A nanobody against a bacterial toxin

The target was a toxin from a Gammaproteobacteria bacterium, possibly one domain of a larger protein. The site was a largely helical surface where charged and hydrophobic side chains lay close together.

Target sequence: MKGDGGGDQGDGKGESRSVKWRITVPARRDLAGIWPYTQLRWNAGQADRYLDLLTARIVWLAGNKNLWIVRDDIRDGLFCYGEGRHRIFFTETSGVLTVVRVLHERMDIKRYVK

Starting nanobody: EVQLVESGGGVVQPGGSLRLSCVASRIDIGIRSMAWYRQTPGNQRDWLATIFVFGPAHYADSVKGRFTVSRDNAKNTVYLQMNSLRPEDTALYYCRDDFTEYWGQGTLVTVSS

Structure prediction before any mutation:
């Protein structure tokens, strides 16, 4: 599990710890799949903007625990949050937000989140 | 203000290679998708490549297999490695943060036969 998505600050200062987050391999694949769909439908620039918006939301969530939406109905300890046409699914352990999936709002959540 | 400064352009023979650099300031490229475009006189800027924050890079068909985009987050710099250059690659090359829509001044690449 690689954590190269943290802020540029790298140090253990509070701001680095308050925005600690990681993205799992399945979630990276989800995000990678969104790019070509968006590029084909609109263009590369819009695809870049949308992916960066999703990334910015993930960073924002790491600093705003009080806004997390509980989805224990799907899986114990699961949270979600919607951005654009997608929902970001994540868990939290020891102060680290882990993105487990990023699924289109129309997908059957229980089929794809285990 | 956000600034993107491209460099590394020059004159090269067909089949040659060049590495372009784009140094960014006042944005953290480590949390951004960064893209390369090119433009010939009288034409629109053409998208070439994007490096996504966490995933694979994406390339236009015209450069796939010949160009490689990469980044060095510690230097806040994006690179475009251009191999097997052809005369049609002659253009002004720009990097861009598509999220904030800023353009650099560009760096000129000339491939002369």
């Amino acid at each position: 599990m690689k954590g190269d998505g943290g802020g540029d600050q790298g140090d253990g200062k509070g701001e680095s710890r308050s925005v600690k987050w990681r993205i799992t391999v399945p979630a990276r694949r989800d995000l990678a799949g969104i790019w070509p769909y968006t590029q084909l439908r609109w263009n590369a620039g819009q695809a870049d903007r949308y992916l960066d918006l999703l990334t910015a939301r993930i960073v924002w969530l790491a600093g705003n625990k009080n806004l997390w939406i509980v989805r224990d109905d799907i899986r114990d300890g699961l949270f979600c949050y919607g951005e654009g046409r997608h929902r970001i699914f994540f868990t939290e352990t020891s102060g680290v937000l882990t993105v487990v999936r990023v699924l289109h709002e129309r997908m059957d959540i229980k089929r794809y989140v285990k | 203000e956000v600034q993107l400064v491209e460099s590394g352009g020059g004159v090269v023979q067909p089949g040659g290679s060049l590495r372009l650099s784009c140094v960014a300031s006042r944005i953290d490229i480590g949390i951004r998708s960064m893209a390369w475009y090119r433009q010939t006189p009288g034409n629109q800027r053409d998208w070439l490549a994007t490096i996504f924050v966490f995933g694979p890079a994406h390339y236009a068909d015209s450069v796939k297999g010949r160009f490689t985009v990469s980044r060095d987050n510690a230097k806040n710099t994006v690179y475009l490695q251009m191999n097997s250059l052809r005369p049609e690659d002659t253009a002004l090359y720009y990097c861009r943060d598509d999220f904030t829509e800023y353009w650099g001044q560009g760096t000129l690449v000339t491939v002369s036969s």

All structures and binding effects here came from computation rather than experiment. Residues were numbered sequentially along each chain, not by an antibody scheme. Each variant carried mutations in the binder and was compared with its parent, the best design up to that point.

The first mutation, p.His58Tyr, replaced a CDR2 histidine that lay against target Trp35. Predicted affinity rose, and this variant became the parent. The tyrosine kept that contact, reached target Pro36 and hydrogen-bonded to the backbone of Ala32, so its larger ring probably covered this patch better.

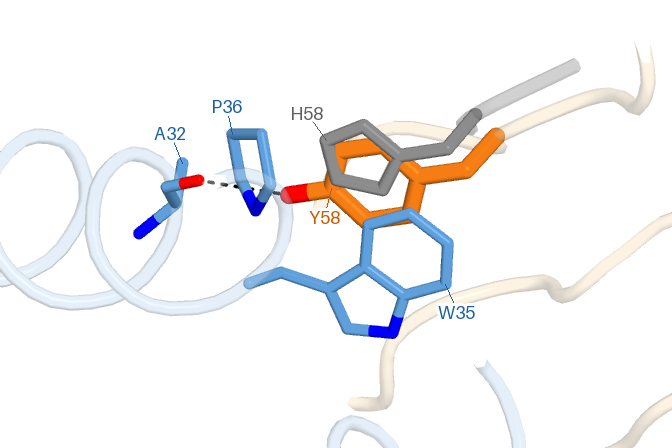
The p.His58Tyr site with target Ala32, Trp35 and Pro36, showing the old side chain gray, the new one orange and target residues blue. Throughout, dashed lines are the polar contacts of just the one model drawn; only those that persist from model to model count as bonds in the text.

In p.Ile31Asn/p.Phe54His/p.Glu101Trp, the CDR1 isoleucine had grazed target Thr55, and the CDR3 glutamate had formed a salt bridge with Arg49. The CDR2 phenylalanine had contacted target Trp21, Ile23, Arg28, Leu31 and Thr55, with a backbone hydrogen bond to Arg28. Predicted affinity fell sharply, and no reliable pose emerged. Lost hydrophobic contact and the lost charge pair were both plausible causes.

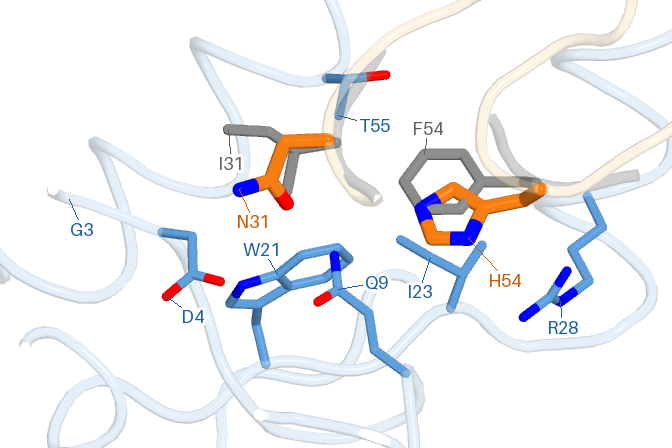
Mutations p.Phe54His and p.Ile31Asn on the parent's pose, near target Trp21, Ile23, Arg28 and Thr55.

The variant p.Ser33Ala/p.Phe54Tyr/p.Phe99Gln changed the same phenylalanine, a CDR1 serine that touched target Asp48 and hydrogen-bonded to Asp52, and a CDR3 ring resting on Asp52. A large fall in predicted affinity followed. Without a dependable model of the complex, no single mutation could be blamed.

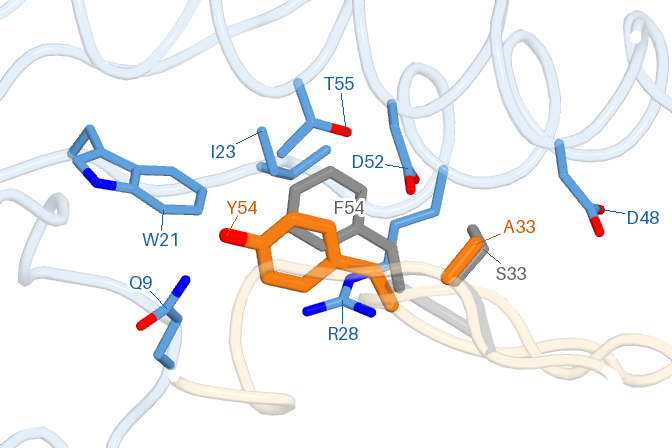
Mutations p.Phe54Tyr and p.Ser33Ala on the parent's pose, near target Ile23, Arg28, Asp48 and Asp52.

Next, p.Asp28Trp/p.Ser33Asp altered that serine together with a CDR1 aspartate lacking any steady contact. Predicted affinity fell steeply, and the pose was uncertain. A carboxylate beside target Asp48 and Asp52 would probably be repelled, although the tryptophan might also have contributed.

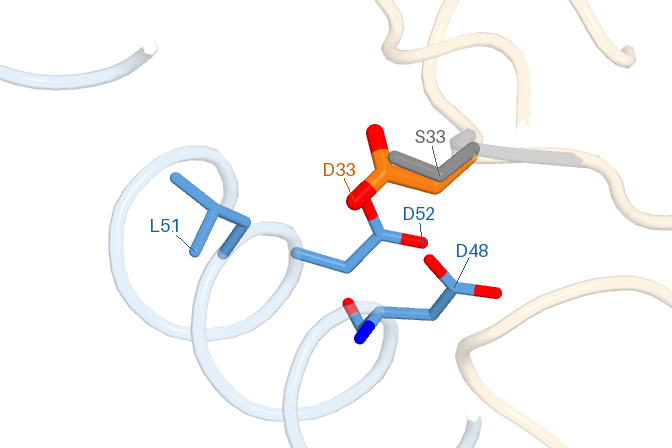
Mutation p.Ser33Asp on the parent's pose, near target Asp48, Leu51 and Asp52.

The variant p.Arg32Ser/p.Phe52Glu/p.Phe54Tyr combined the Phe54 change with replacement of a CDR1 arginine skimming target Asp52 and a CDR2 ring against Leu31 and Leu51. Predicted affinity fell far below the parent's, with no trustworthy pose. Burying a charge against leucines was one likely cost.

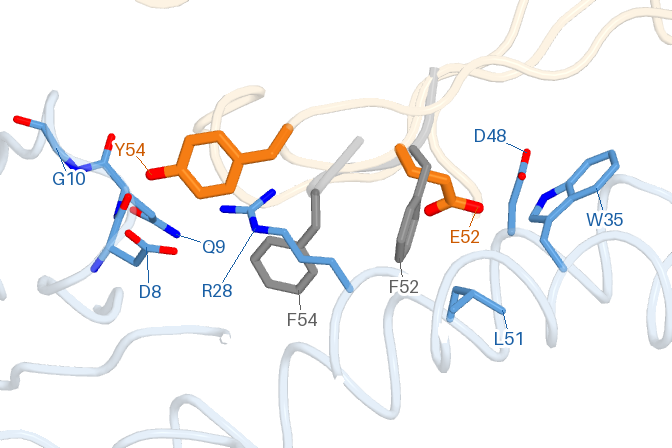
Mutations p.Phe54Tyr and p.Phe52Glu on the parent's pose, near target Arg28, Trp35, Asp48 and Leu51.

In p.Val53Phe/p.Pro56Tyr, both in CDR2, the valine had touched target Thr55 and the proline Ala32. Predicted affinity rose greatly, giving a new parent. The binder shifted, and its Phe53 took over target Trp21 and Ile23 from Phe54 while retaining Thr55. Binder Tyr56 contacted target Arg28 and Ala32, and binder Phe52 traded Leu31 for Trp35. Either the added aromatic surface or a loop reshaped without its proline could have helped.

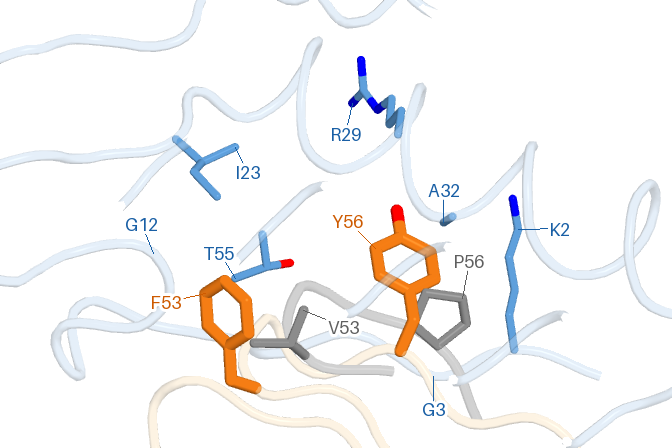
Mutations p.Val53Phe and p.Pro56Tyr near target Ile23, Arg29, Ala32 and Thr55.

The pair p.Gly55Glu/p.Tyr56Glu replaced that new tyrosine and the adjacent glycine, which had no stable partner. Predicted affinity hardly moved, and the parent was retained. In a shifted pose, binder Glu55 only brushed target Arg28, Glu56 kept Ala32, and Phe99 gained a backbone hydrogen bond to Arg49. A ring at position 56 thus seemed dispensable.

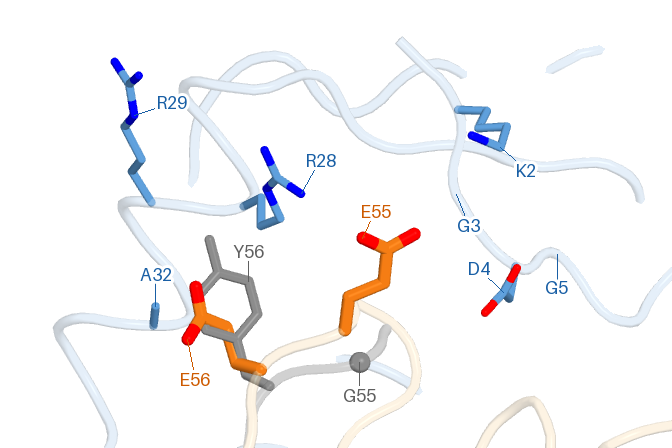
Mutations p.Tyr56Glu and p.Gly55Glu near target Arg28, Arg29 and Ala32.

With p.Asp28Arg/p.Phe52Leu, the noncontacting aspartate changed alongside the ring now lying on target Trp35 and Leu51. Predicted affinity rose, and both mutations were carried forward. The arginine found no steady partner, while the leucine kept only Leu51. As the pose adjusted, binder Thr50 reached target Trp35, Tyr56 left Arg28, and Asp98 moved away from target Asp48. Relief of that repulsion may have helped, but neither mutation was tested alone.

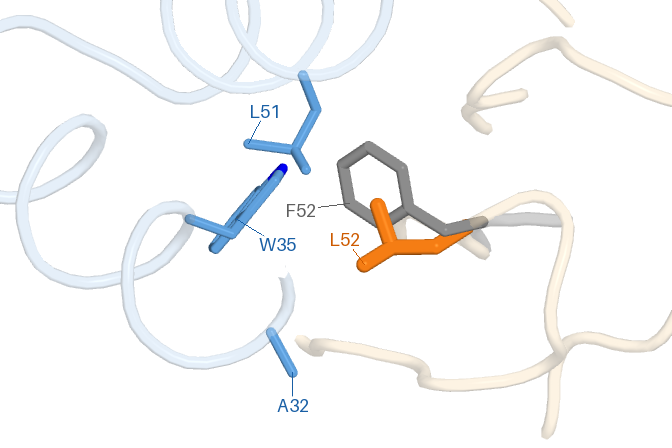
Mutation p.Phe52Leu, with the parent laid onto the new pose, near target Ala32, Trp35 and Leu51.

The variant p.Tyr58Arg/p.Asp98Tyr replaced the tyrosine spanning target Ala32, Trp35 and Pro36, and a CDR3 aspartate against Gly45. The result was a steep fall in predicted affinity. Binder Arg58 preserved the hydrogen bond and Trp35 contact but lost Pro36, and binder Thr50 left Trp35. Although binder Tyr98 added contact with target Arg49 and a hydrogen bond to Gln46, these apparently could not offset poorer packing around Trp35.

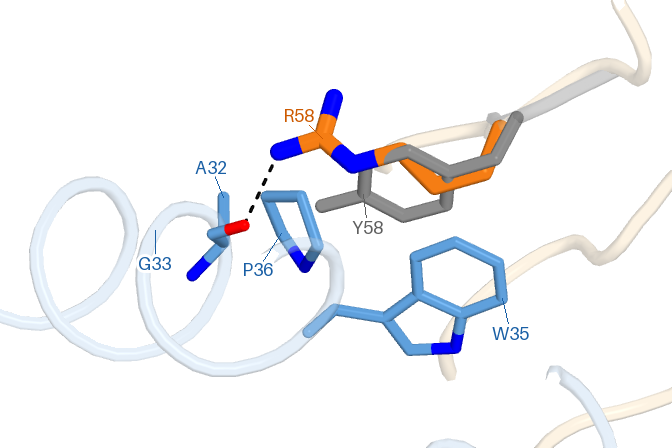
Mutation p.Tyr58Arg near target Ala32, Trp35 and Pro36.

In p.Arg32Leu/p.Phe54His/p.Tyr58Phe, the same tyrosine changed along with the arginine near target Asp52 and the phenylalanine now against Arg28 and Leu31. Predicted affinity fell heavily. No convincing pose remained from which to separate the effects.

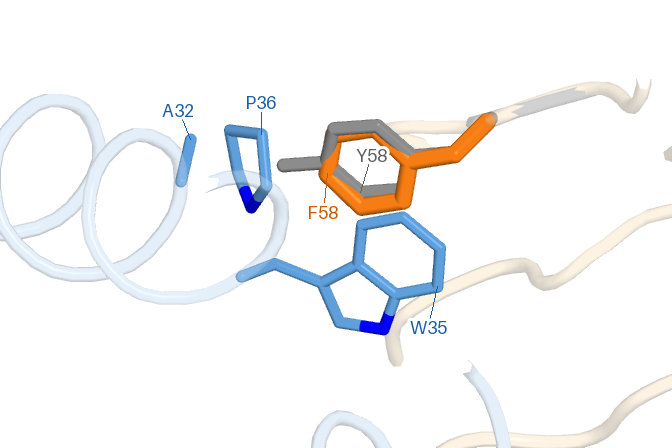
Mutation p.Tyr58Phe on the parent's pose, near target Ala32, Trp35 and Pro36.

The variant p.Gly30Asn/p.Tyr58Phe/p.Asp98Glu repeated that tyrosine mutation, also replacing a CDR1 glycine grazing target Gln9 and the aspartate on Gly45. Predicted affinity rose, making this the parent. Binder Phe58 covered target Ala32, Trp35 and Pro36 without the hydrogen bond, suggesting that the ring mattered more than the hydroxyl. The asparagine made no lasting contact. Binder Glu98 and Phe99 both gained packing against target Arg49, a possible benefit despite the glutamate's proximity to Asp48.

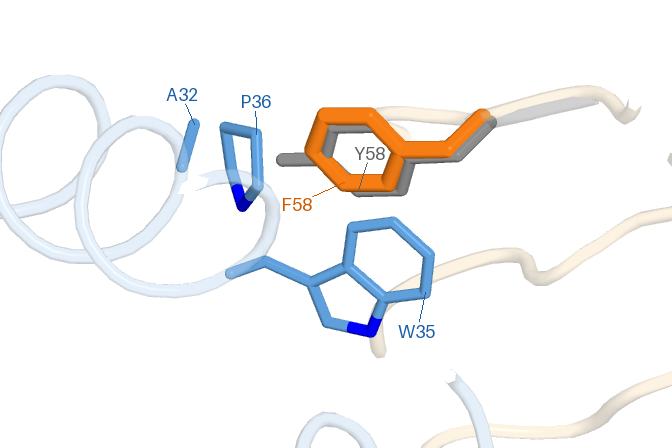
Mutation p.Tyr58Phe near target Ala32, Trp35 and Pro36.

The pair p.Arg32Asn/p.Phe54Met again changed the arginine near target Asp52 and the ring on Arg28 and Leu31. Predicted affinity fell markedly, leaving the pose unresolved. A flexible methionine may have substituted poorly for the ring, or the arginine's charge may have mattered near the acidic patch.

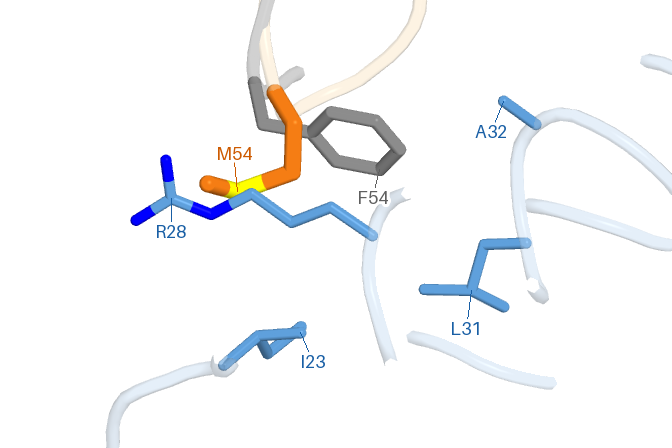
Mutation p.Phe54Met on the parent's pose, near target Ile23, Arg28, Leu31 and Ala32.

In p.Ser33Ala/p.Phe99Asn, the serine had hydrogen-bonded to target Asp52, and the phenylalanine had lain across Arg49, Asp52 and Leu53. Predicted affinity was essentially unchanged, so the parent stayed. The alanine kept the backbone hydrogen bond and contact with target Asp48. The asparagine formed its own hydrogen bond to Asp52, perhaps compensating for the missing hydroxyl.

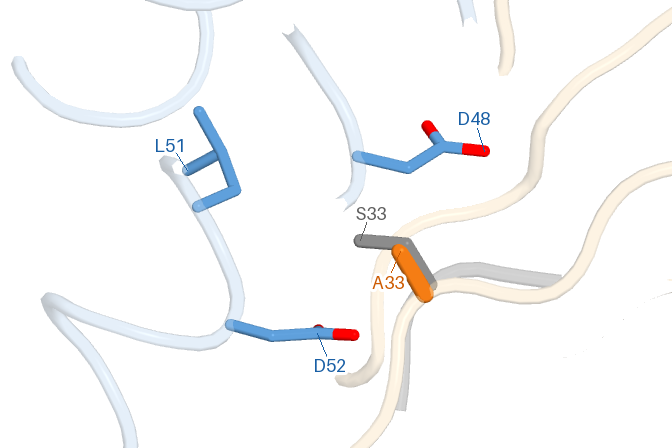
Mutation p.Ser33Ala near target Asp48, Leu51 and Asp52.

The variant p.Phe54Tyr/p.Tyr56Phe added a hydroxyl to the ring on target Arg28 and Leu31 and removed one from the ring on Ala32. Predicted affinity fell a long way. Yet binder Tyr54 kept its partners, touched target Met1 and hydrogen-bonded to the backbone at Arg28 and Ala32, while Phe56 stayed on Ala32. Binder Glu98 and Phe99 lost their packing on target Arg49, though Glu101 gained a salt bridge to it. The contacts did not explain so large a loss.

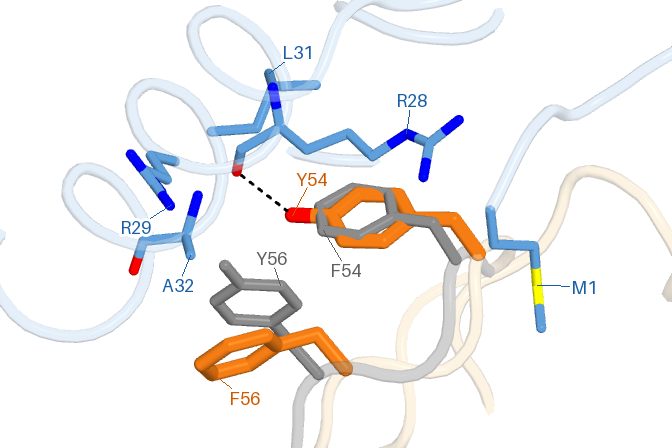
Mutations p.Phe54Tyr and p.Tyr56Phe near target Met1, Arg28, Leu31 and Ala32.

With p.Arg32Ser/p.Ser33Thr/p.Phe53Leu, the neighbors facing target Asp52 changed together with the ring on Trp21, Ile23 and Thr55. Predicted affinity fell drastically, and the binder could not be placed reliably. Crowding by the branched threonine and loss of the arginine were both possible causes.

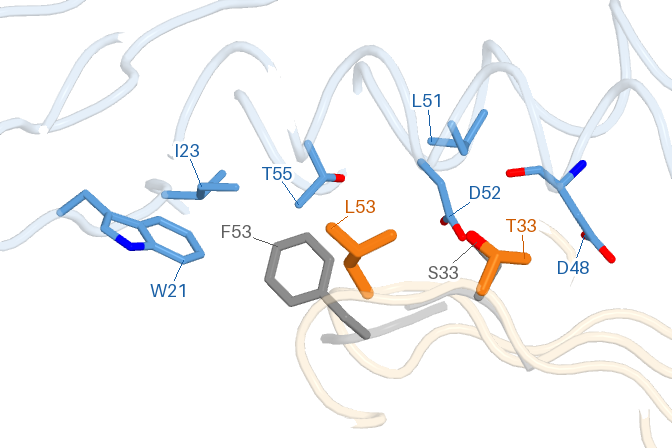
Mutations p.Phe53Leu and p.Ser33Thr on the parent's pose, near target Trp21, Ile23, Asp48 and Asp52.

The single mutation p.Phe53Ser removed that same ring from target Trp21, Ile23 and Thr55. Predicted affinity held about level, and the parent was kept. The serine merely grazed Thr55, so the ring's packing apparently contributed little in this parent. This also pointed toward the CDR1 mutations as the cause of the preceding loss.

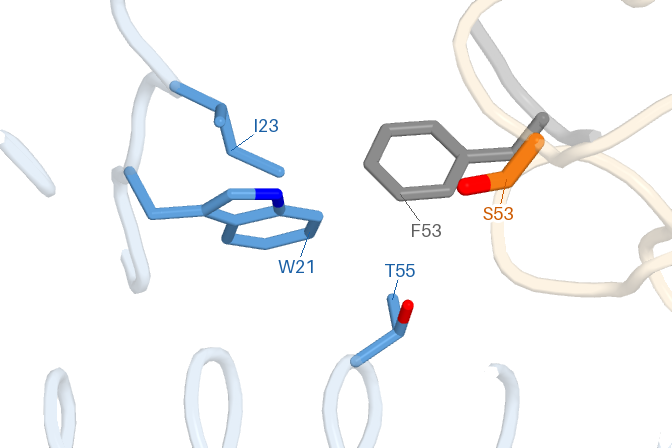
Mutation p.Phe53Ser near target Trp21, Ile23 and Thr55.

In p.Phe54Leu/p.Phe99Tyr, one ring had rested on target Arg28 and Leu31, the other on Arg49, Asp52 and Leu53. Predicted affinity fell. The leucine kept both partners, whereas the tyrosine retained only Asp52 and added target Ala56. Binder Phe58 lost target Ala32, although Glu101 paired with Arg49. Looser packing in either loop could have been responsible.

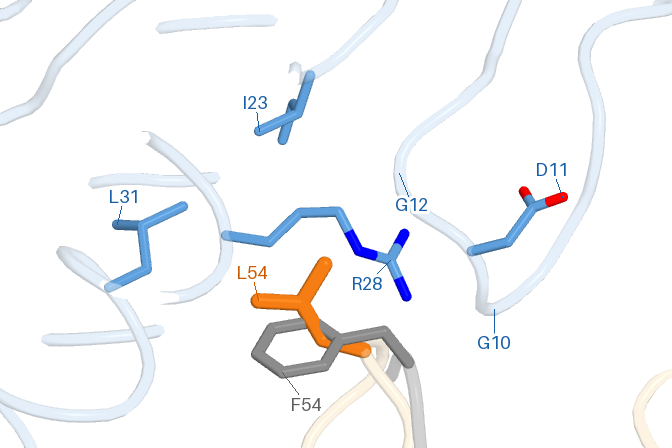
Mutation p.Phe54Leu, with the parent laid onto the new pose, near target Ile23, Arg28 and Leu31.

The best design overall carried p.Asp28Arg/p.Gly30Asn/p.Phe52Leu/p.Val53Phe/p.Pro56Tyr/p.His58Phe/p.Asp98Glu. Its predicted affinity was far above that of the start, and its interface was modelled with confidence.

Final nanobody: EVQLVESGGGVVQPGGSLRLSCVASRIRINIRSMAWYRQTPGNQRDWLATILFFGYAFYADSVKGRFTVSRDNAKNTVYLQMNSLRPEDTALYYCRDEFTEYWGQGTLVTVSS

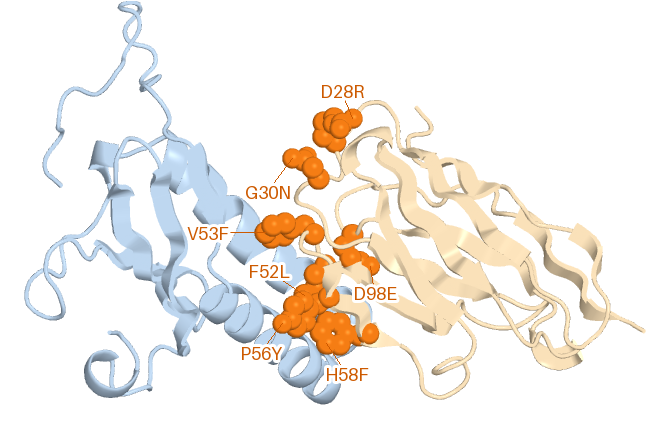
The final complex, with the target pale blue, the binder pale orange and side chains differing from the start as orange spheres.

The predictions favored a binder that covered the target's hydrophobic patches with CDR2. Position 58 suited phenylalanine or tyrosine over target Ala32, Trp35 and Pro36, with binder Trp47 and Thr50 also against Trp35. Leucine served at position 52, facing target Leu51. Phenylalanine was preferred at position 54, against target Arg28 and Leu31: every variant replacing it fared worse, though each carried other mutations. The same pattern and caveat applied to binder Arg32. Positions 53 and 56 were more tolerant, despite the large gain when they first changed together.

Facing target Asp48 and Asp52, the predictions favored a small, uncharged residue at binder position 33. Toward target Arg49 and Asp52, they accepted glutamate at position 98 and phenylalanine at 99, or asparagine there when paired with alanine at 33. The changes to avoid, as far as combined mutations could show, were acids at binder positions 33 and 52, arginine at 58, and giving up the phenylalanine at 54 for extra hydrogen bonds.